# Mutations in a minibinder against a DUF3081 protein

A lone cysteine, set on a strand among aromatic residues, marked the binding site on the target, a DUF3081 domain-containing protein from Gammaproteobacteria. All structures, and the effect of each mutation on binding, were computed rather than measured.

Target sequence: MALHKYLSIFNRVIEHGERRNDKYHSHGLTAWHDFEGYTCFIGYRELTMTIYFHNKYTYDTPDRQTLTEFETLIDQLTNDKAFHG

Starting minibinder, 93 residues: SRARLIARIRARLRALRRRLRRMLRRMLRRNPGFQVPSHYSSSMNAVIADIIAAAAEDEDEDEDEDEDASEDEIEIAMFWYYFLLMLLRRLLA

Backbone model:
């Protein structure tokens, strides 16, 4: 999946999500960033996706089913006109 | 160290703005009808519109080291510019 799709979803969660403890929550996703703005994080259940300023990214060691669910959700939200408004 | 953080973010924004302007200038020369993706917020579109206008007004002083960027690469650059700008505004508030 193209990185810009993850970043677009991240941006929407930050802008429109419910803020709790410096993290933003929407549609089962959690979004946050480091203090300096070099690193963005997207959480889904036990999975954390880390996106670095130089456009590299990693996942922590999730089970395959959780990763598949995460990628499916990102793809669904990317195409969801109501989510983007 | 807050002042140093602000200074670093300002420097990153200047560099990103220059890079994004060059990327957009090349894109507009290839595709004059290029527009910002419609799924971005109106706030983000307003921020990017200033850069697009500057790119369209540029002289033909092309920096040949810049390769043609894909639309995906331009969208990623737009994200980082907007994100850091909003972070800066929060830090200055």

In the starting model, binder W80 and F83, both in helix 3, met that cysteine, target C40. The same helix ran along the target's first helix, from L3 to E15. Binder helix 1 contacted the target loop from F35 to Y38, as well as target F53.

## S41Q

It would seem that S41Q left predicted affinity about where it was. The serine, in a binder loop, had only grazed target R12 and E15, and glutamine found no lasting partner, as might be expected at a peripheral position. The starting design remained the current lead.

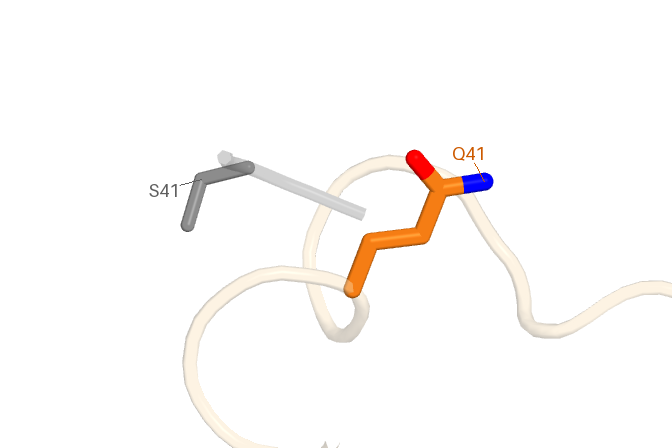
S41Q, with the old binder laid onto the new pose, the old side chain gray and the new one orange; target residues, blue in close-ups, are too distant to appear here. These views use one predicted model apiece and draw its polar contacts as dashes; only those that persist from model to model count as bonds in the text.

## F83Y

The F83Y variant was predicted to bind less strongly than the current lead and was set aside. Binder F83 had nestled against target F10, H33, G37 and C40, whereas the tyrosine variant could not be placed reliably. This largely nonpolar pocket may have accommodated the added hydroxyl poorly.

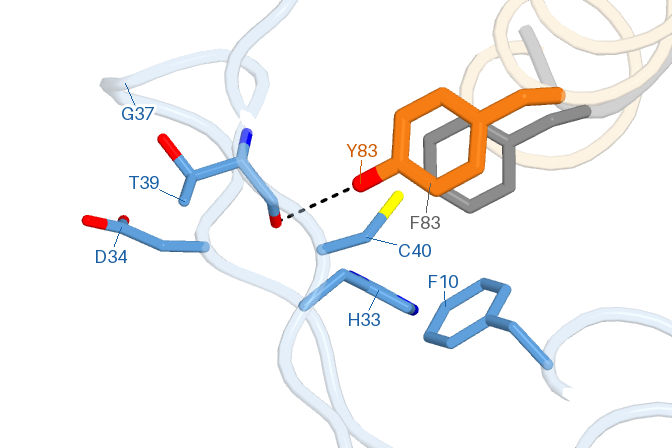
F83Y with target F10, H33, D34, G37, T39 and C40.

## I9V and F83W

Set against the current lead, the variant carrying I9V and F83W showed inferior modelled binding and was dropped. Binder position 9, in helix 1, exchanged a glancing contact with target E36 for one with Y38. Binder W83 still met target F10 and H33 and hydrogen-bonded to the G37 backbone, but lost C40. The larger ring may have fitted less well, although neither mutation was tested alone.

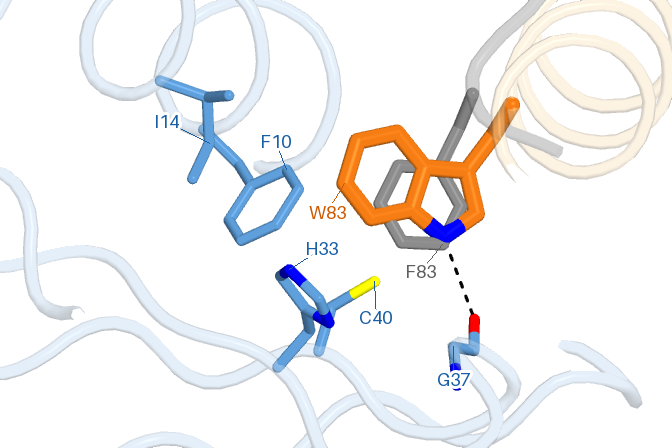
F83W with target F10, I14, H33, G37 and C40.

## I76T

The computed effect of I76T on affinity was detrimental, so isoleucine stayed. At this helix 3 position, threonine preserved the contacts with target L3, H4 and L7 and added a hydrogen bond to N55. That bond perhaps failed to repay the loss of nonpolar surface beside the target's leucines.

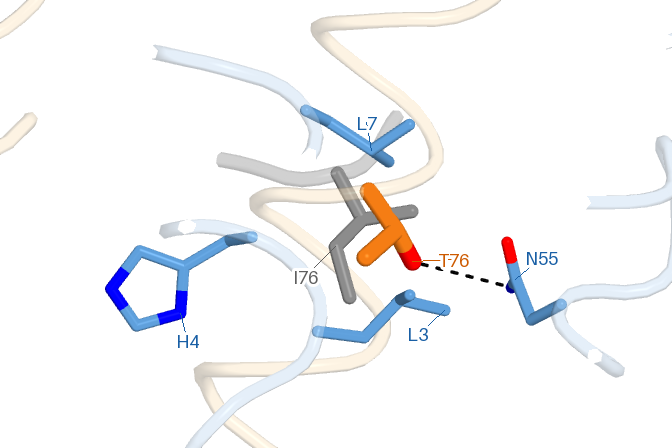
I76T with target L3, H4, L7 and N55.

## W80L

The binder was changed by W80L, and a large impairment of predicted binding followed. Binder W80 had rested against target C40, Y52 and F53 while hydrogen-bonding to N55. Leucine, which has neither the broad ring nor its NH donor, gave no dependable arrangement of the complex and was not kept.

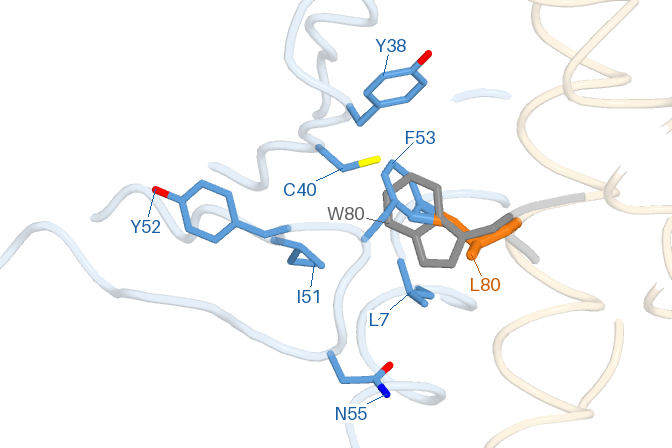
W80L with target L7, Y38, C40, I51, Y52, F53 and N55.

## E75Q

On this prediction, E75Q made binding stronger, and the variant became the current lead. The helix 3 glutamate had lain against target H4; glutamine kept that contact and added a hydrogen bond. An amide can both donate and accept hydrogen bonds, which may have suited the histidine. Elsewhere, binder H39 engaged target S8 and H84, and binder W80 reached target Y38.

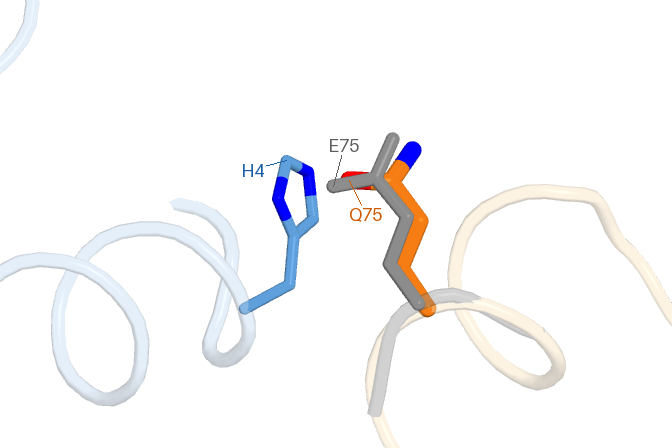
E75Q with target H4.

## L16D

L16D appeared to leave modelled affinity far lower and was rejected. Binder L16, in helix 1, had leaned on target F53, and the aspartate variant could not be positioned with any certainty. A carboxylate is costly to strip of water and was probably a poor neighbour for that aromatic ring.

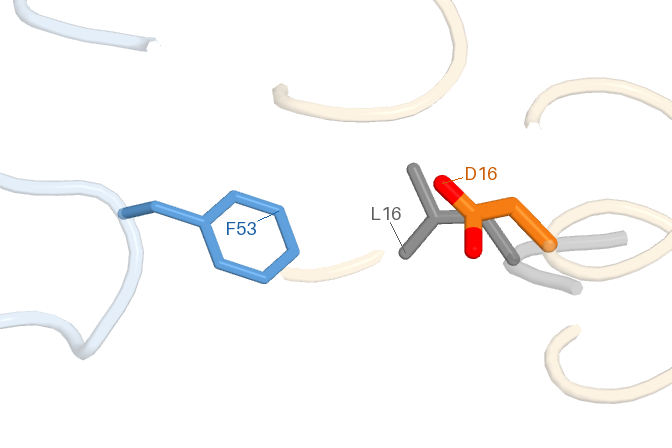
L16D with target F53.

## W80M

When the W80M variant was assessed, it was predicted to bind far less strongly than the current lead. The binder's tryptophan had spanned target Y38, C40, Y52 and F53 and bonded to N55, while methionine yielded no trustworthy binding geometry. Together with the leucine result, this suggested that hydrophobicity alone was insufficient here. Tryptophan was retained.

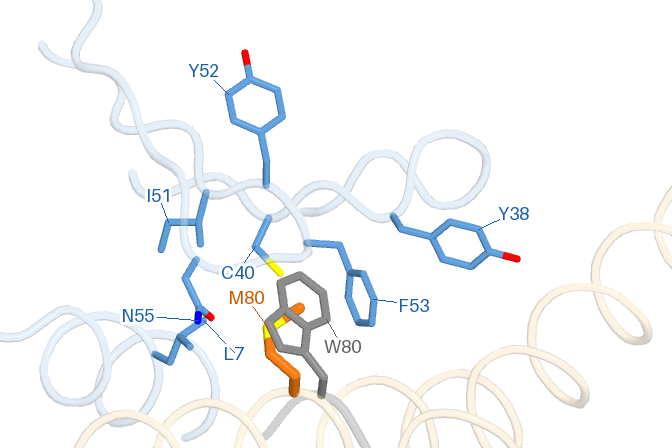
W80M with target L7, Y38, C40, I51, Y52, F53 and N55.

## F83S

Compared with the current lead, F83S proved inferior in computed binding and was discarded. Where phenylalanine had filled the space among target F10, H33, G37 and C40, serine merely brushed F10, N11 and H33. Binder F79 also shifted from target F10 toward H4 and S8. The small polar residue presumably left the pocket underfilled.

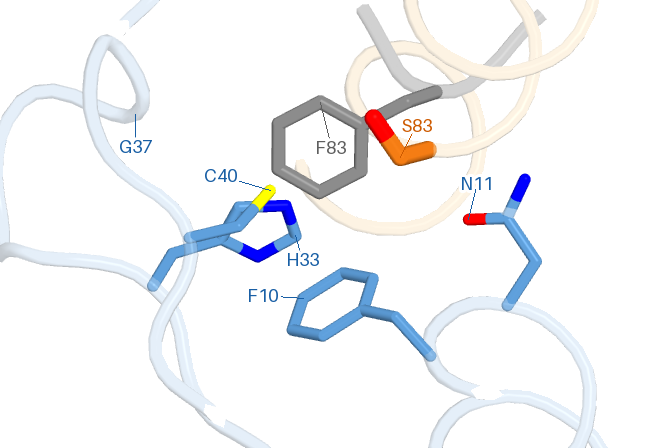
F83S with target F10, N11, H33, G37 and C40.

## Y82H

The expected effect of Y82H on affinity was unfavorable, and tyrosine stayed. Binder Y82, in helix 3, had lain across target N11 and E15 and hydrogen-bonded to E15. Histidine bonded only to N11, possibly because it was too short to reach the glutamate. Binder H39 also lost its hold on target S8 and H84.

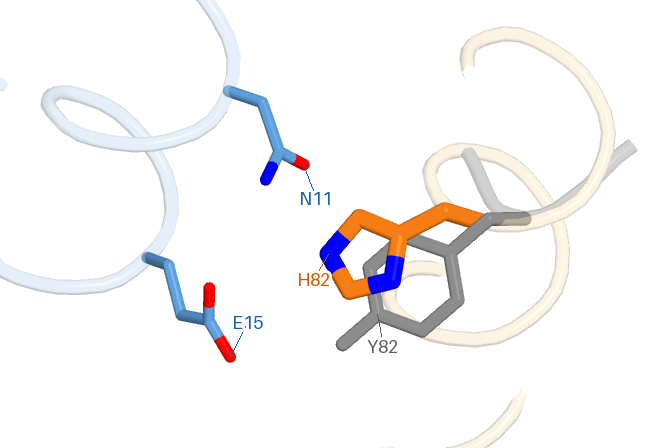
Y82H with target N11 and E15.

## M78L

Introducing M78L impaired predicted binding, leaving the current lead unchanged. Neither methionine nor leucine at this helix 3 position touched the target consistently, so the contacts did not explain the result.

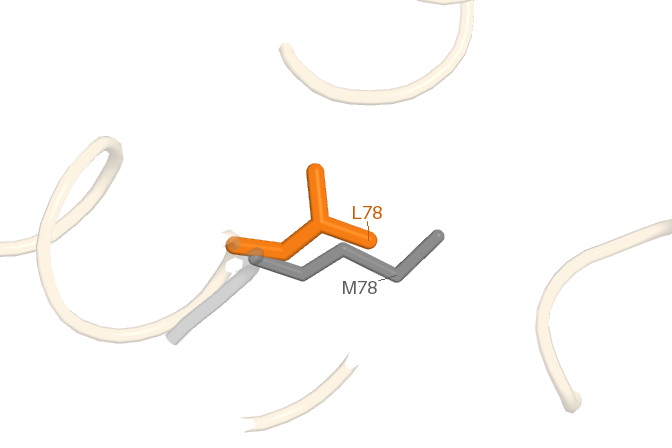
M78L, with no target residue near enough to be drawn.

## R90Q

According to the prediction, R90Q weakened binding, and it was not adopted. Binder R90, near the end of helix 3, had hydrogen-bonded to target H33, whereas glutamine only skimmed H33 and F35. Arginine's reach or charge may have mattered. The salt bridge between binder R8 and target E36 also disappeared.

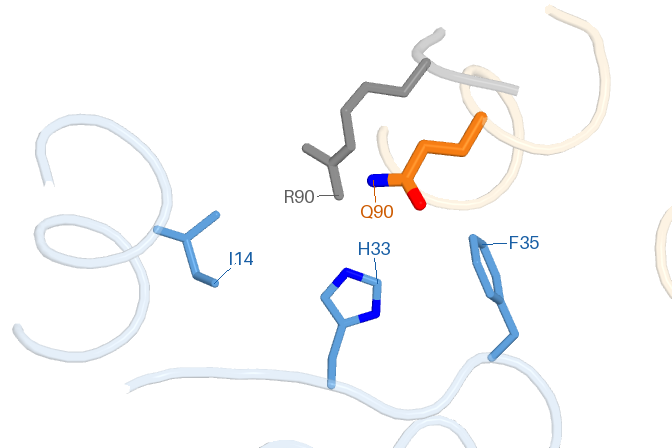
R90Q with target I14, H33 and F35.

## F79Y and F83L

Together, F79Y and F83L seemed to leave computed affinity higher, and both joined E75Q in the current lead. Binder F79, in helix 3, had contacted target L7, F10, N11 and C40. Tyrosine lay instead along target H4, L7 and S8, hydrogen-bonding to S8 and, through its own backbone, to N11. Binder L83 kept only target F10 from the former pocket, while binder M86 gained target N11 and E15.

The pair may have seated helix 3 more favorably against the target helix, but neither mutation could be credited separately.

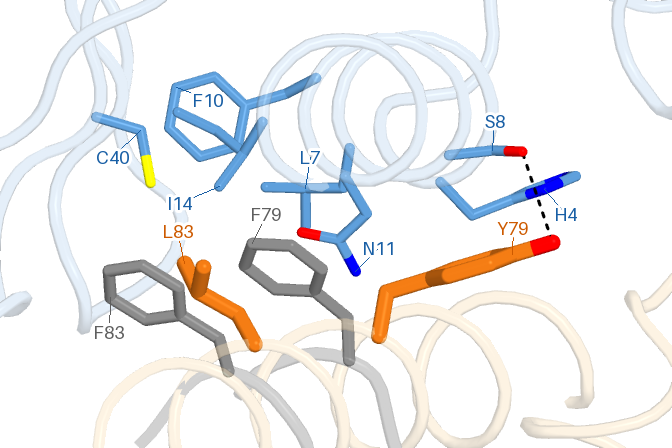
F79Y and F83L with target H4, L7, S8, F10, N11, I14 and C40.

## M86R

In the model, the M86R variant bound less strongly than the current lead, and it was set aside. Binder M86, in helix 3, had covered target N11, I14 and E15. Arginine retained only I14, bonding to its backbone. Binder R90 lost its own bond to that backbone and came near target R19, so competition between the binder's arginines and charge repulsion may have contributed.

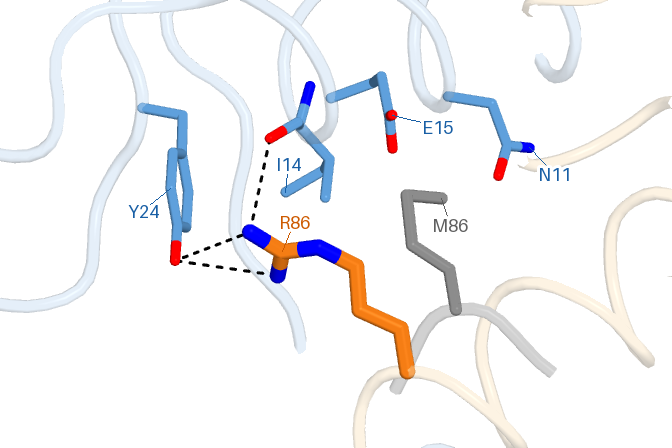
M86R with target N11, I14, E15 and Y24.

## L16I and W80V

Against the current lead, the variant combining L16I and W80V was far inferior in predicted binding and was dropped. Binder L16 had by then only a marginal contact with target F53, while binder W80 engaged target L7, Y38, C40, Y52, F53 and N55. No reliable placement emerged for the variant. The earlier replacements of tryptophan made W80V the likelier cause, though a contribution from L16I could not be excluded.

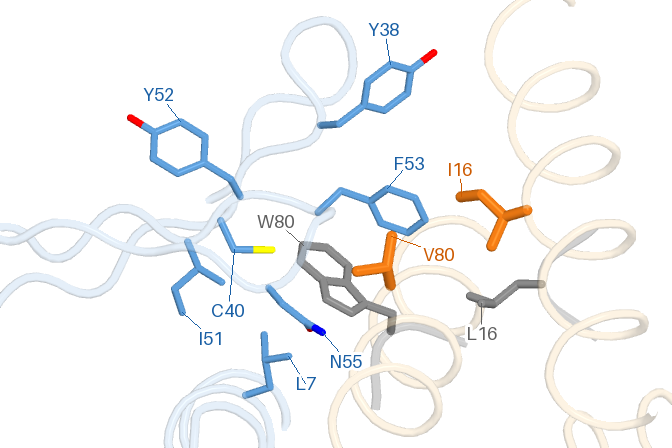
W80V and L16I with target L7, Y38, C40, I51, Y52, F53 and N55.

## Y79H

The modelled effect of Y79H on affinity was beneficial, and it entered the current lead. Histidine kept the contacts with target L7 and S8 and the backbone hydrogen bond to N11, but gave up H4 and the bond to S8. Binder D72 settled against target H4, and binder I76 lost target L7. The smaller ring may have fitted more easily, but the contacts offered no clear explanation.

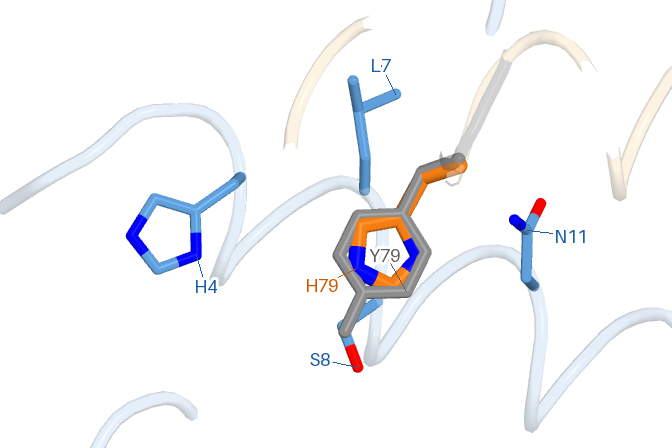
Y79H with target H4, L7, S8 and N11.

## H79L and M86R

When the binder was changed by H79L and M86R, predicted binding was impaired, and neither mutation was kept. Binder L79 preserved the histidine's contacts and added packing against target H4 and N11. Binder R86 held only target E15, and binder R90 lost its bonds to the target backbone at I14 and E15. M86R had been unfavorable alone, so the effect of H79L remained unresolved.

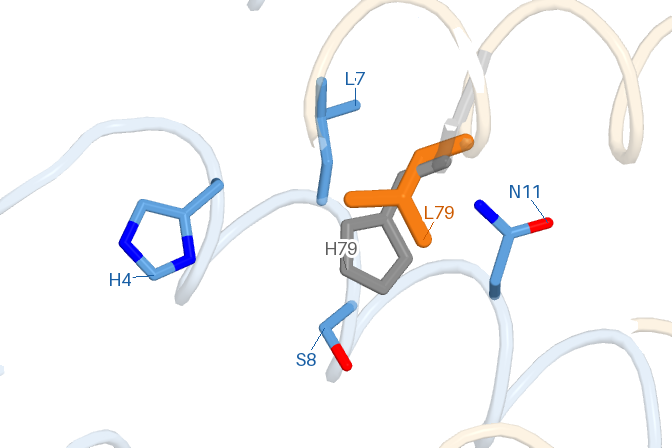
H79L with target H4, L7, S8 and N11.

## The final design and the target's preferences

The best design carried E75Q, F79H (by way of tyrosine) and F83L. It was predicted to bind far better than the starting design, and its interface was modelled with confidence.

Final sequence: SRARLIARIRARLRALRRRLRRMLRRMLRRNPGFQVPSHYSSSMNAVIADIIAAAAEDEDEDEDEDEDASEDEIQIAMHWYYLLLMLLRRLLA

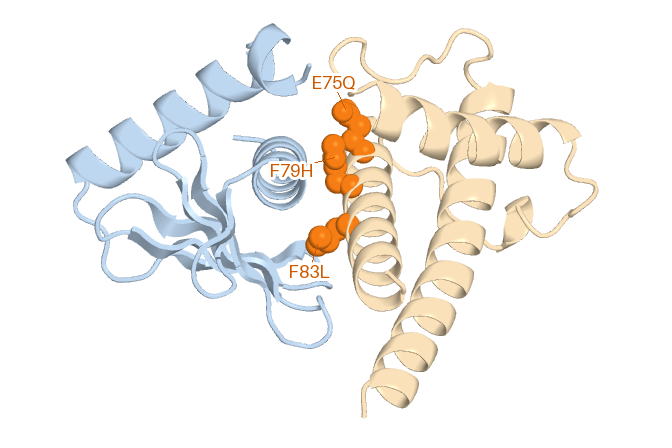
The whole final complex, with the target pale blue, the binder pale orange and the side chains that differ from the start as orange spheres.

Above all, the predictions favored tryptophan at binder position 80, where it covered target C40 and the surrounding L7, Y38, Y52 and F53 while hydrogen-bonding to N55. They also favored nonpolar partners for nearby nonpolar surfaces: binder L16 for target F53, binder I76 for target L3, and binder L83 for target F10. That last leucine was tested only alongside a changed position 79.

Along the polar side of the target helix, the preferred residues were a neutral amide at binder position 75 for target H4, a compact histidine ring at 79 beside target S8, and tyrosine at 82 for target E15. Methionine at binder position 86 and arginine at 90 completed the contacts around target I14. Binder L5, R8 and R12 held the target loop around E36 but were never varied.

The predictions argued most strongly against an aliphatic replacement for binder W80 or aspartate at position 16. They also disfavored threonine at binder position 76, serine or tyrosine at 83, arginine at 86 and, for no evident reason, leucine at 78. A new hydrogen bond was not enough to raise predicted affinity in the variants that traded a nonpolar side chain for a polar one to obtain it.